# Exploring a nanobody's interface with acyl carrier protein

The target is acyl carrier protein from the Terrabacteria group: MFEKVRTMLLEYVDVDPRTITPETEFLKDLKVTSYDILTMVGELEDEFGIHISDDELKDMLTVGDLAKYLSENV

The starting nanobody, numbered sequentially like the target: QVQLQESGGGLVQAGGSLRLSCAAAGRSVSEFDMGWFRQAPGKEREFVGTMRAKGGRTYYADSVKGRFIISRDNAKNTVYLQMNSLKPEDTAVYYCAARDLSSKRRREGDYWGQGTQVTVSS

Folding the sequences together gives this model.
């Protein structure tokens, strides 16, 4: 799931893909906006047929957090 | 192309309510993830809330959750922001945005309105 999330992030930010690790923070390290995160999350929900609650989203600070969630719930 | 025009802003007393409208022309609002943003003087533009194109699920910034409601009227090609229990800190220029998810570079598919002023007095 990490590679899936990294690939999607590159549609929003123009960074060297090698700099994205599981410890990379969406807001702090990538300067991705809340709007970008919510758009990306919604696309994942549609693709996998899942629902990610607001409370679950608040716990997802890093790329690895989202990848772990997807691995456990897809 | 889609053109967005906000309206419904004005002066309102704290605790009051106001409904903003975002009228779209050119394409249907149902094609886009629709968003509301605001910018107070001297501050950066801040996310308020969004409504997904598919299914209409809404997300809100914590500062407005439970007070603001986004809705969509496809027949009028308009998105609304119902603002309740307004506070002086809600004072800002409010912007409507449409995000076209068919764009490979997501931010290049963003369209913005001109903004409407909301002023909340104590």
């Amino acid at each position: 799931m990490f590679e899936k999330v990294r690939t999607m992030l590159l549609e929003y930010v123009d960074v060297d893909p090698r700099t994205i690790t599981p410890e990379t923070e969406f807001l702090k390290d990538l300067k991705v906006t809340s709007y970008d995160i919510l758009t990306m999350v919604g696309e994942l929900e549609d693709e996998f047929g899942i629902h990610i609650s607001d409370d679950e989203l608040k716990d997802m600070l890093t790329v690895g957090d989202l990848a772990k969630y997807l691995s456990e719930n897809v | 192309q889609v053109q967005l025009q906000e309206s419904g802003g004005g002066l309102v007393q704290a605790g009051g309510s106001l409904r903003l409208s975002c009228a779209a022309a050119g394409r249907s609002v149902s094609e886009f993830d629709m968003g509301w943003f605001r910018q107070a003087p001297g501050k950066e533009r801040e996310f308020v809330g969004t409504m997904r194109a598919k299914g209409g699920r809404t997300y809100y910034a914590d500062s407005v959750k439970g007070r603001f409601i986004i809705s969509r009227d496809n027949a009028k090609n308009t998105v609304y922001l119902q603002m309740n229990s307004l506070k002086p800190e809600d004072t800002a220029v409010y912007y409507c945005a449409a995000r076209d998810l068919s764009s490979k570079r997501r931010r290049e598919g963003d369209y913005w309105g001109q903004g409407t002023q909301v002023t909340v007095s104590s």

All structures and binding outcomes here are computed predictions, not measurements.

## 1. What does D33Y do?

The starting nanobody is our first template, the best design so far. Its CDR1 residue D33 makes a backbone hydrogen bond to target Y35.

Prediction: The design ranks about level with the template. Tyrosine keeps that bond, adds one to the target's L38 backbone and rests against T39, without evident benefit.

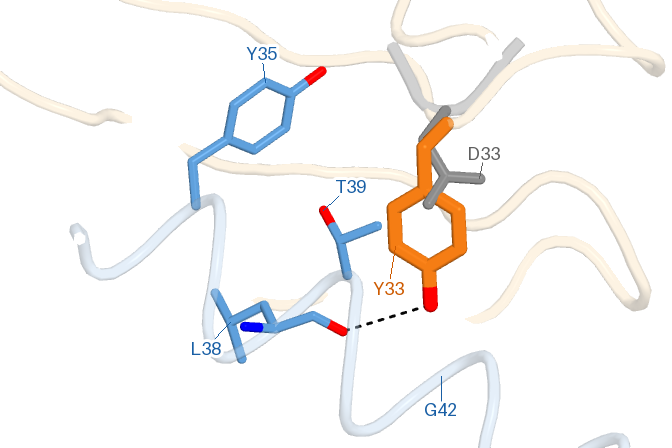
D33Y near target Y35, L38 and T39, with the old side chain gray, the new one orange and target residues blue. In every panel, a dashed line is a polar contact in that particular model; some don't hold up in repeat predictions, and the text doesn't count them.

## 2. What about D33V?

Valine replaces the same aspartate, with its backbone bond to target Y35.

Prediction: This design ranks higher and becomes the template. V33 keeps the bond and packs against Y35, while binder R99 gains a hydrogen bond to that residue's backbone. A compact nonpolar group probably suits the neighboring ring.

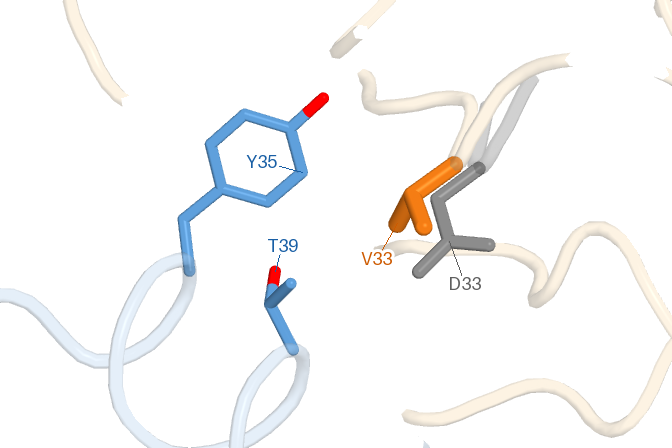
D33V beside target Y35 and T39.

## 3. How does L101P fare?

In CDR3, binder L101 leans against target E43.

Prediction: The design ranks far lower, and no reliable binding arrangement emerges. Proline restricts the backbone and lacks an amide hydrogen, so it may distort the loop.

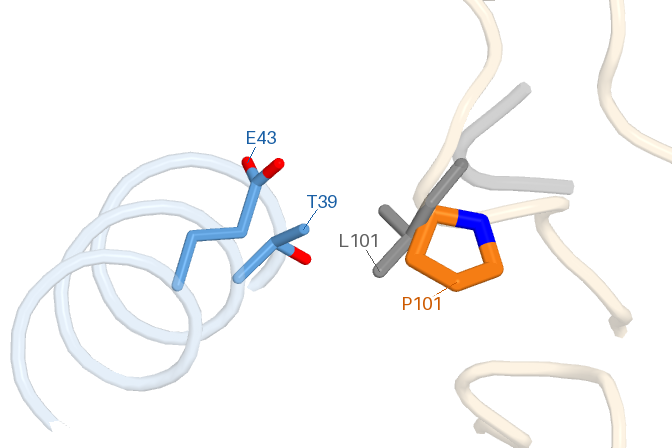
L101P, overlaid on the template's pose, near target T39 and E43.

## 4. And L101Y?

The same leucine, touching target E43, becomes tyrosine.

Prediction: L101Y ranks higher and is carried forward. The ring spans target T39, G42, E43 and D46, probably helped by the open surface at the glycine. The pose also shifts: binder V33 loses its backbone bond to Y35 but reaches L38.

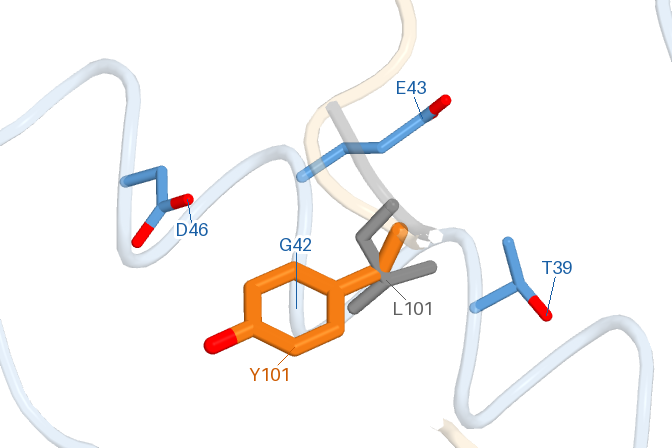
L101Y with target T39, G42, E43 and D46, the old binder overlaid on the new pose.

## 5. What happens with R52N?

Binder R52, in CDR2, forms salt bridges with target E45 and D54, hydrogen-bonds to the I52 backbone and lies against L38 and L57.

Prediction: The ranking falls sharply, with no dependable pose. Short, neutral asparagine presumably cannot replace arginine's reach or charge.

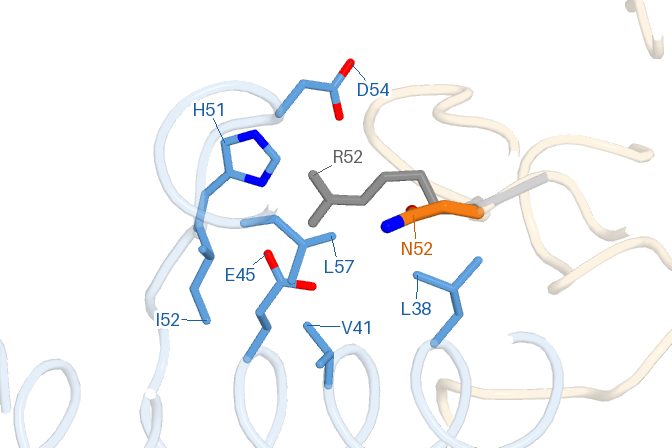
R52N, overlaid on the template's pose, near target L38, E45, I52, D54 and L57.

## 6. What comes of Y59V/R99L?

Binder Y59 contacts target S34 and L38. In CDR3, R99 lies against Y35 and T39, hydrogen-bonds to T39 and forms a salt bridge with D36.

Prediction: The pair ranks far lower and leaves the pose uncertain. Losing arginine's polar contacts is a plausible cause, but this design cannot separate the two substitutions.

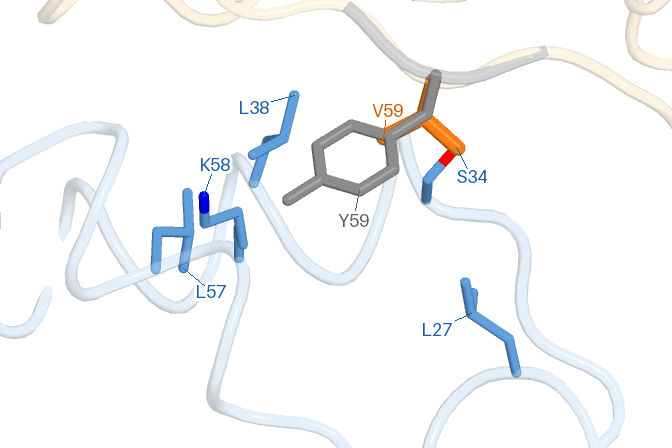
Y59V, overlaid on the template's pose, near target L27, S34 and L38.

## 7. What does A97S change?

Binder A97, at the base of CDR3, only grazes target Y35.

Prediction: This design ranks far below the template, without a convincing pose. The contacts do not explain so large a drop.

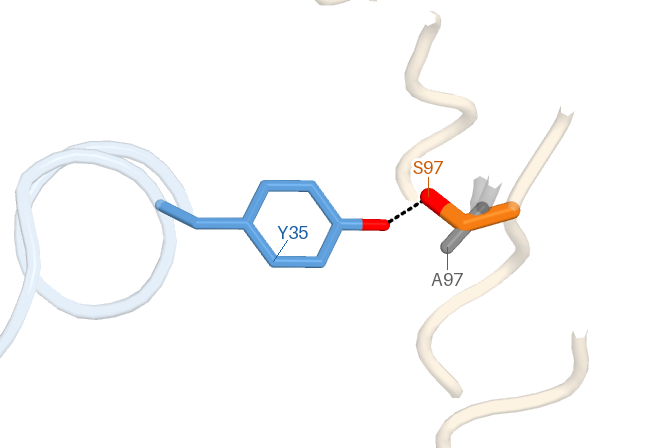
A97S near target Y35.

## 8. How does G56N/R57Y compare?

Both CDR2 residues make backbone hydrogen bonds to target D54, and R57 also rests against D54 and K58.

Prediction: The pair ranks higher, giving a new template. Both bonds persist, and Y57 covers target L38, D54, L57 and K58, while binder Y59 lets go of L38. A ring may suit the leucines and avoid placing positive charge beside K58, though N56 could also contribute.

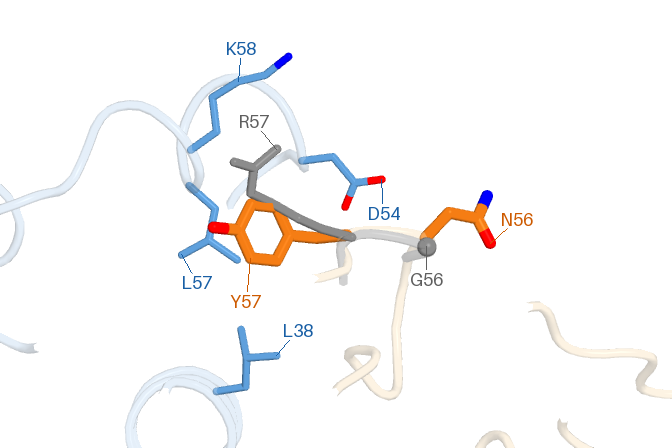
G56N/R57Y with target L38, D54, L57 and K58.

## 9. Where does Y59N lead?

In the current template, CDR2 residue Y59 touches target L27 and S34.

Prediction: Y59N ranks higher and joins the template. Asparagine gives up L27 but stays against S34 and hydrogen-bonds to it. A small polar partner seems to suit this serine, an interaction the earlier valine's side chain could not offer.

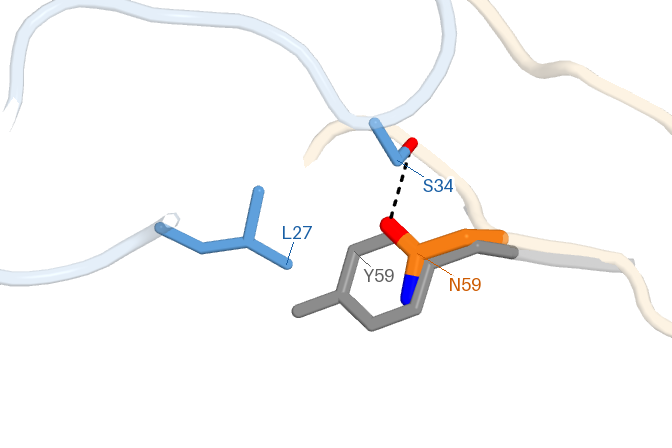
Y59N near target L27 and S34.

## 10. What about R99F?

Binder R99 still packs against target Y35 and T39, with a hydrogen bond to T39 and a salt bridge to D36.

Prediction: The design ranks much lower, and its placement is unreliable. Like the earlier leucine, phenylalanine offers neither charge nor a side-chain hydrogen bond, suggesting that packing alone is insufficient here.

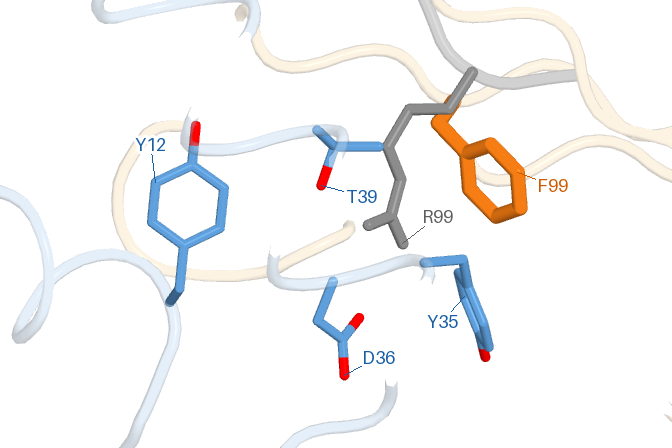
R99F near target Y35, D36 and T39.

## 11. How does V33L do?

Binder V33 sits against target Y35 and L38.

Prediction: V33L ranks lower. Leucine adds contact with T39, but binder T50 and R52 lose L38, and Y101 loses D46. It may disturb its neighbors, although the larger tyrosine was tolerated on the starting template, so size alone is unlikely to explain this.

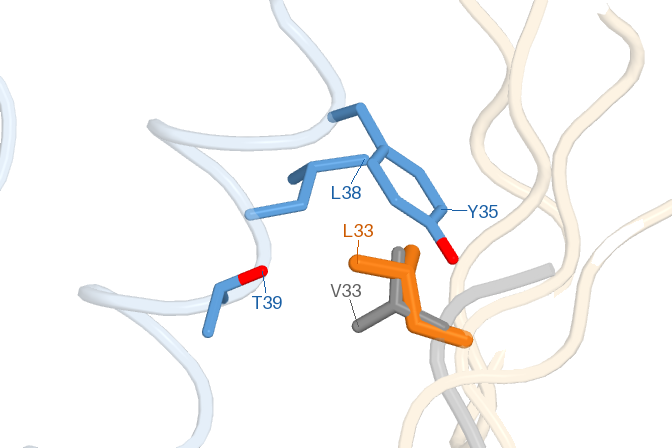
V33L beside target Y35, L38 and T39.

## 12. What does T50S do?

In CDR2, binder T50 touches target S34, Y35 and L38.

Prediction: The ranking is essentially unchanged, so T50 stays. Serine keeps Y35, loses L38 and hydrogen-bonds to S34, perhaps an even trade.

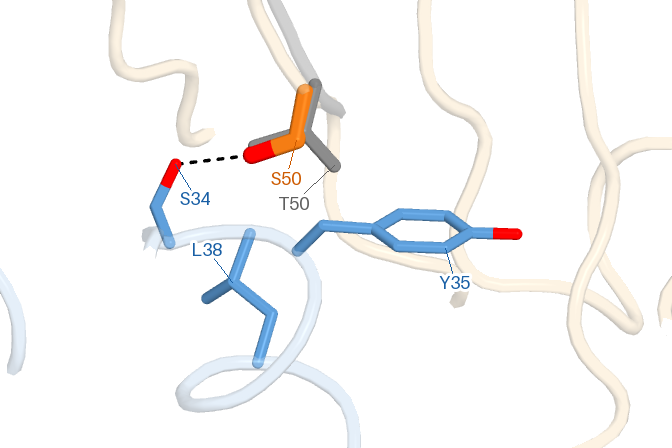
T50S with target S34, Y35 and L38.

## 13. What happens with R106K?

Binder R106, in CDR3, forms salt bridges with target E11 and E43.

Prediction: This design ranks alongside the template and is not adopted. Lysine makes no lasting target contact, so those bridges may contribute little.

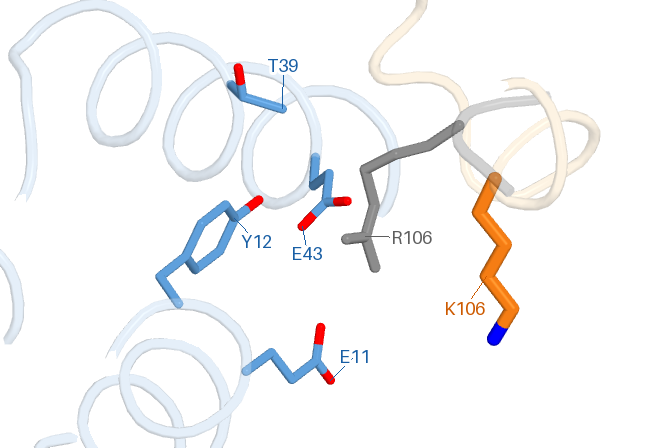
R106K near target E11 and E43.

## 14. And S103A/R106K?

The substitution at R106, partner of target E11 and E43, is now paired with one at CDR3 residue S103, which just brushes E43.

Prediction: The pair ranks about the same, and the template stands. A103 skims target D46, and K106 bridges to E11. Lysine fares similarly with or without that bridge, suggesting it is peripheral.

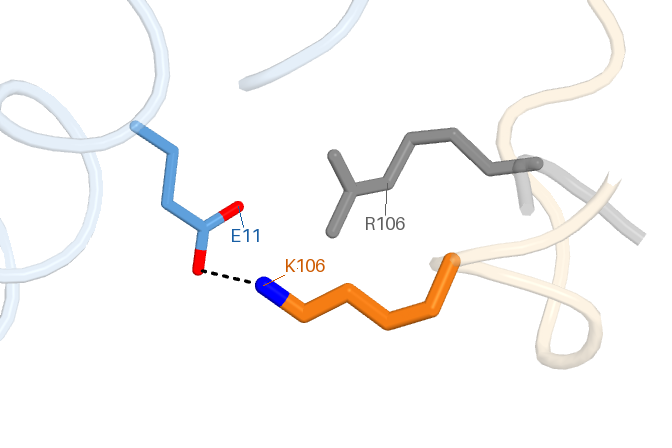
R106K near target E11, with the old binder overlaid on the new pose.

## 15. How does K54R/Y57F fare?

Binder K54, in CDR2, has marginal contact with target H51. Y57 covers L38, D54, L57 and K58, with a backbone bond to D54.

Prediction: The ranking holds steady, and neither substitution is kept. R54 only grazes target D46 and H51, while F57 preserves all of tyrosine's contacts. The ring probably matters more than the hydroxyl.

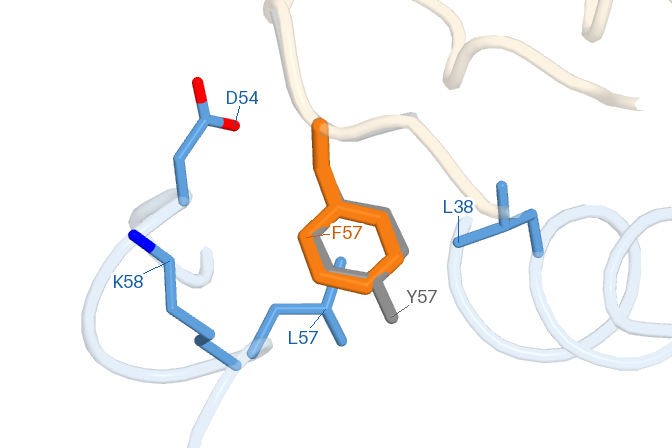
Y57F with target L38, D54, L57 and K58.

## 16. What comes of R106P?

Proline replaces the binder arginine that bridges to target E11 and E43.

Prediction: The design ranks on a par with the template, which stays. P106 has no consistent target contact, again suggesting that this position's charge is dispensable.

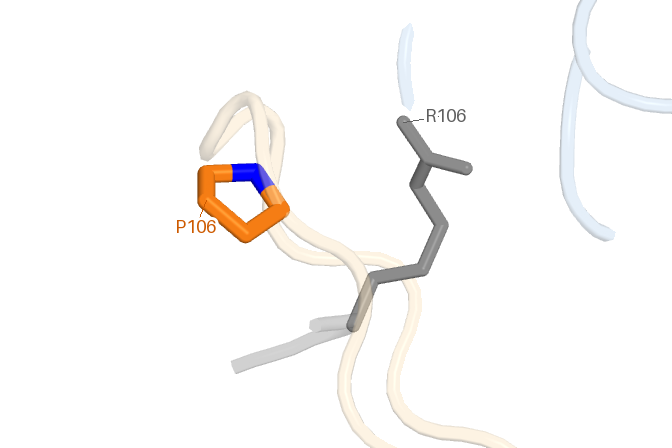
R106P, with the old binder overlaid on the new pose and no target residue close enough to draw.

## What does this target want from a binder?

The best design is number 9, carrying D33V/G56N/R57Y/Y59N/L101Y. It ranks far higher than the starting nanobody and has a confidently predicted interface.

Its sequence: QVQLQESGGGLVQAGGSLRLSCAAAGRSVSEFVMGWFRQAPGKEREFVGTMRAKGNYTNYADSVKGRFIISRDNAKNTVYLQMNSLKPEDTAVYYCAARDYSSKRRREGDYWGQGTQVTVSS

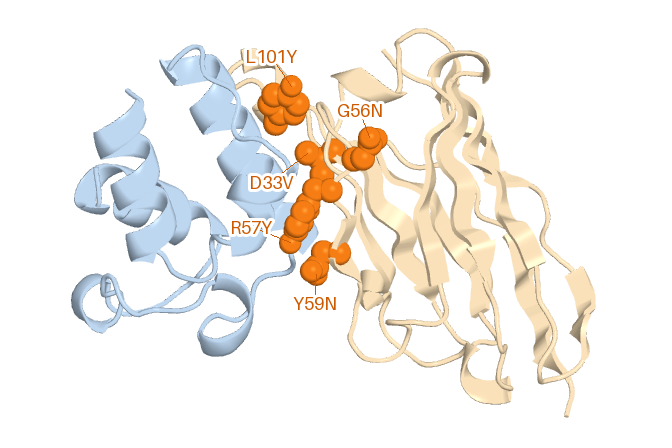
The final complex, with the target pale blue, the binder pale orange and substituted side chains as orange spheres.

The predictions favor close packing around target Y35 and L38. Valine does best among the residues tried at binder position 33, and either threonine or serine serves at 50. Framework F37 and F47 and CDR3 residue D110 also touch Y35, but were never varied.

Around that center, they favor two binder arginines: R52 for target E45 and D54, and R99 for D36 and T39. Tyrosine at 101 covers the helix from T39 to D46. An aromatic ring at 57, tested only alongside N56, lies over L38 and L57, and a small polar asparagine at 59 pairs with S34. Position 106 is permissive despite its salt bridges.

The predictions argue against shortening and neutralizing R52, making 99 hydrophobic, or placing proline at 101, leucine at 33 or serine at 97.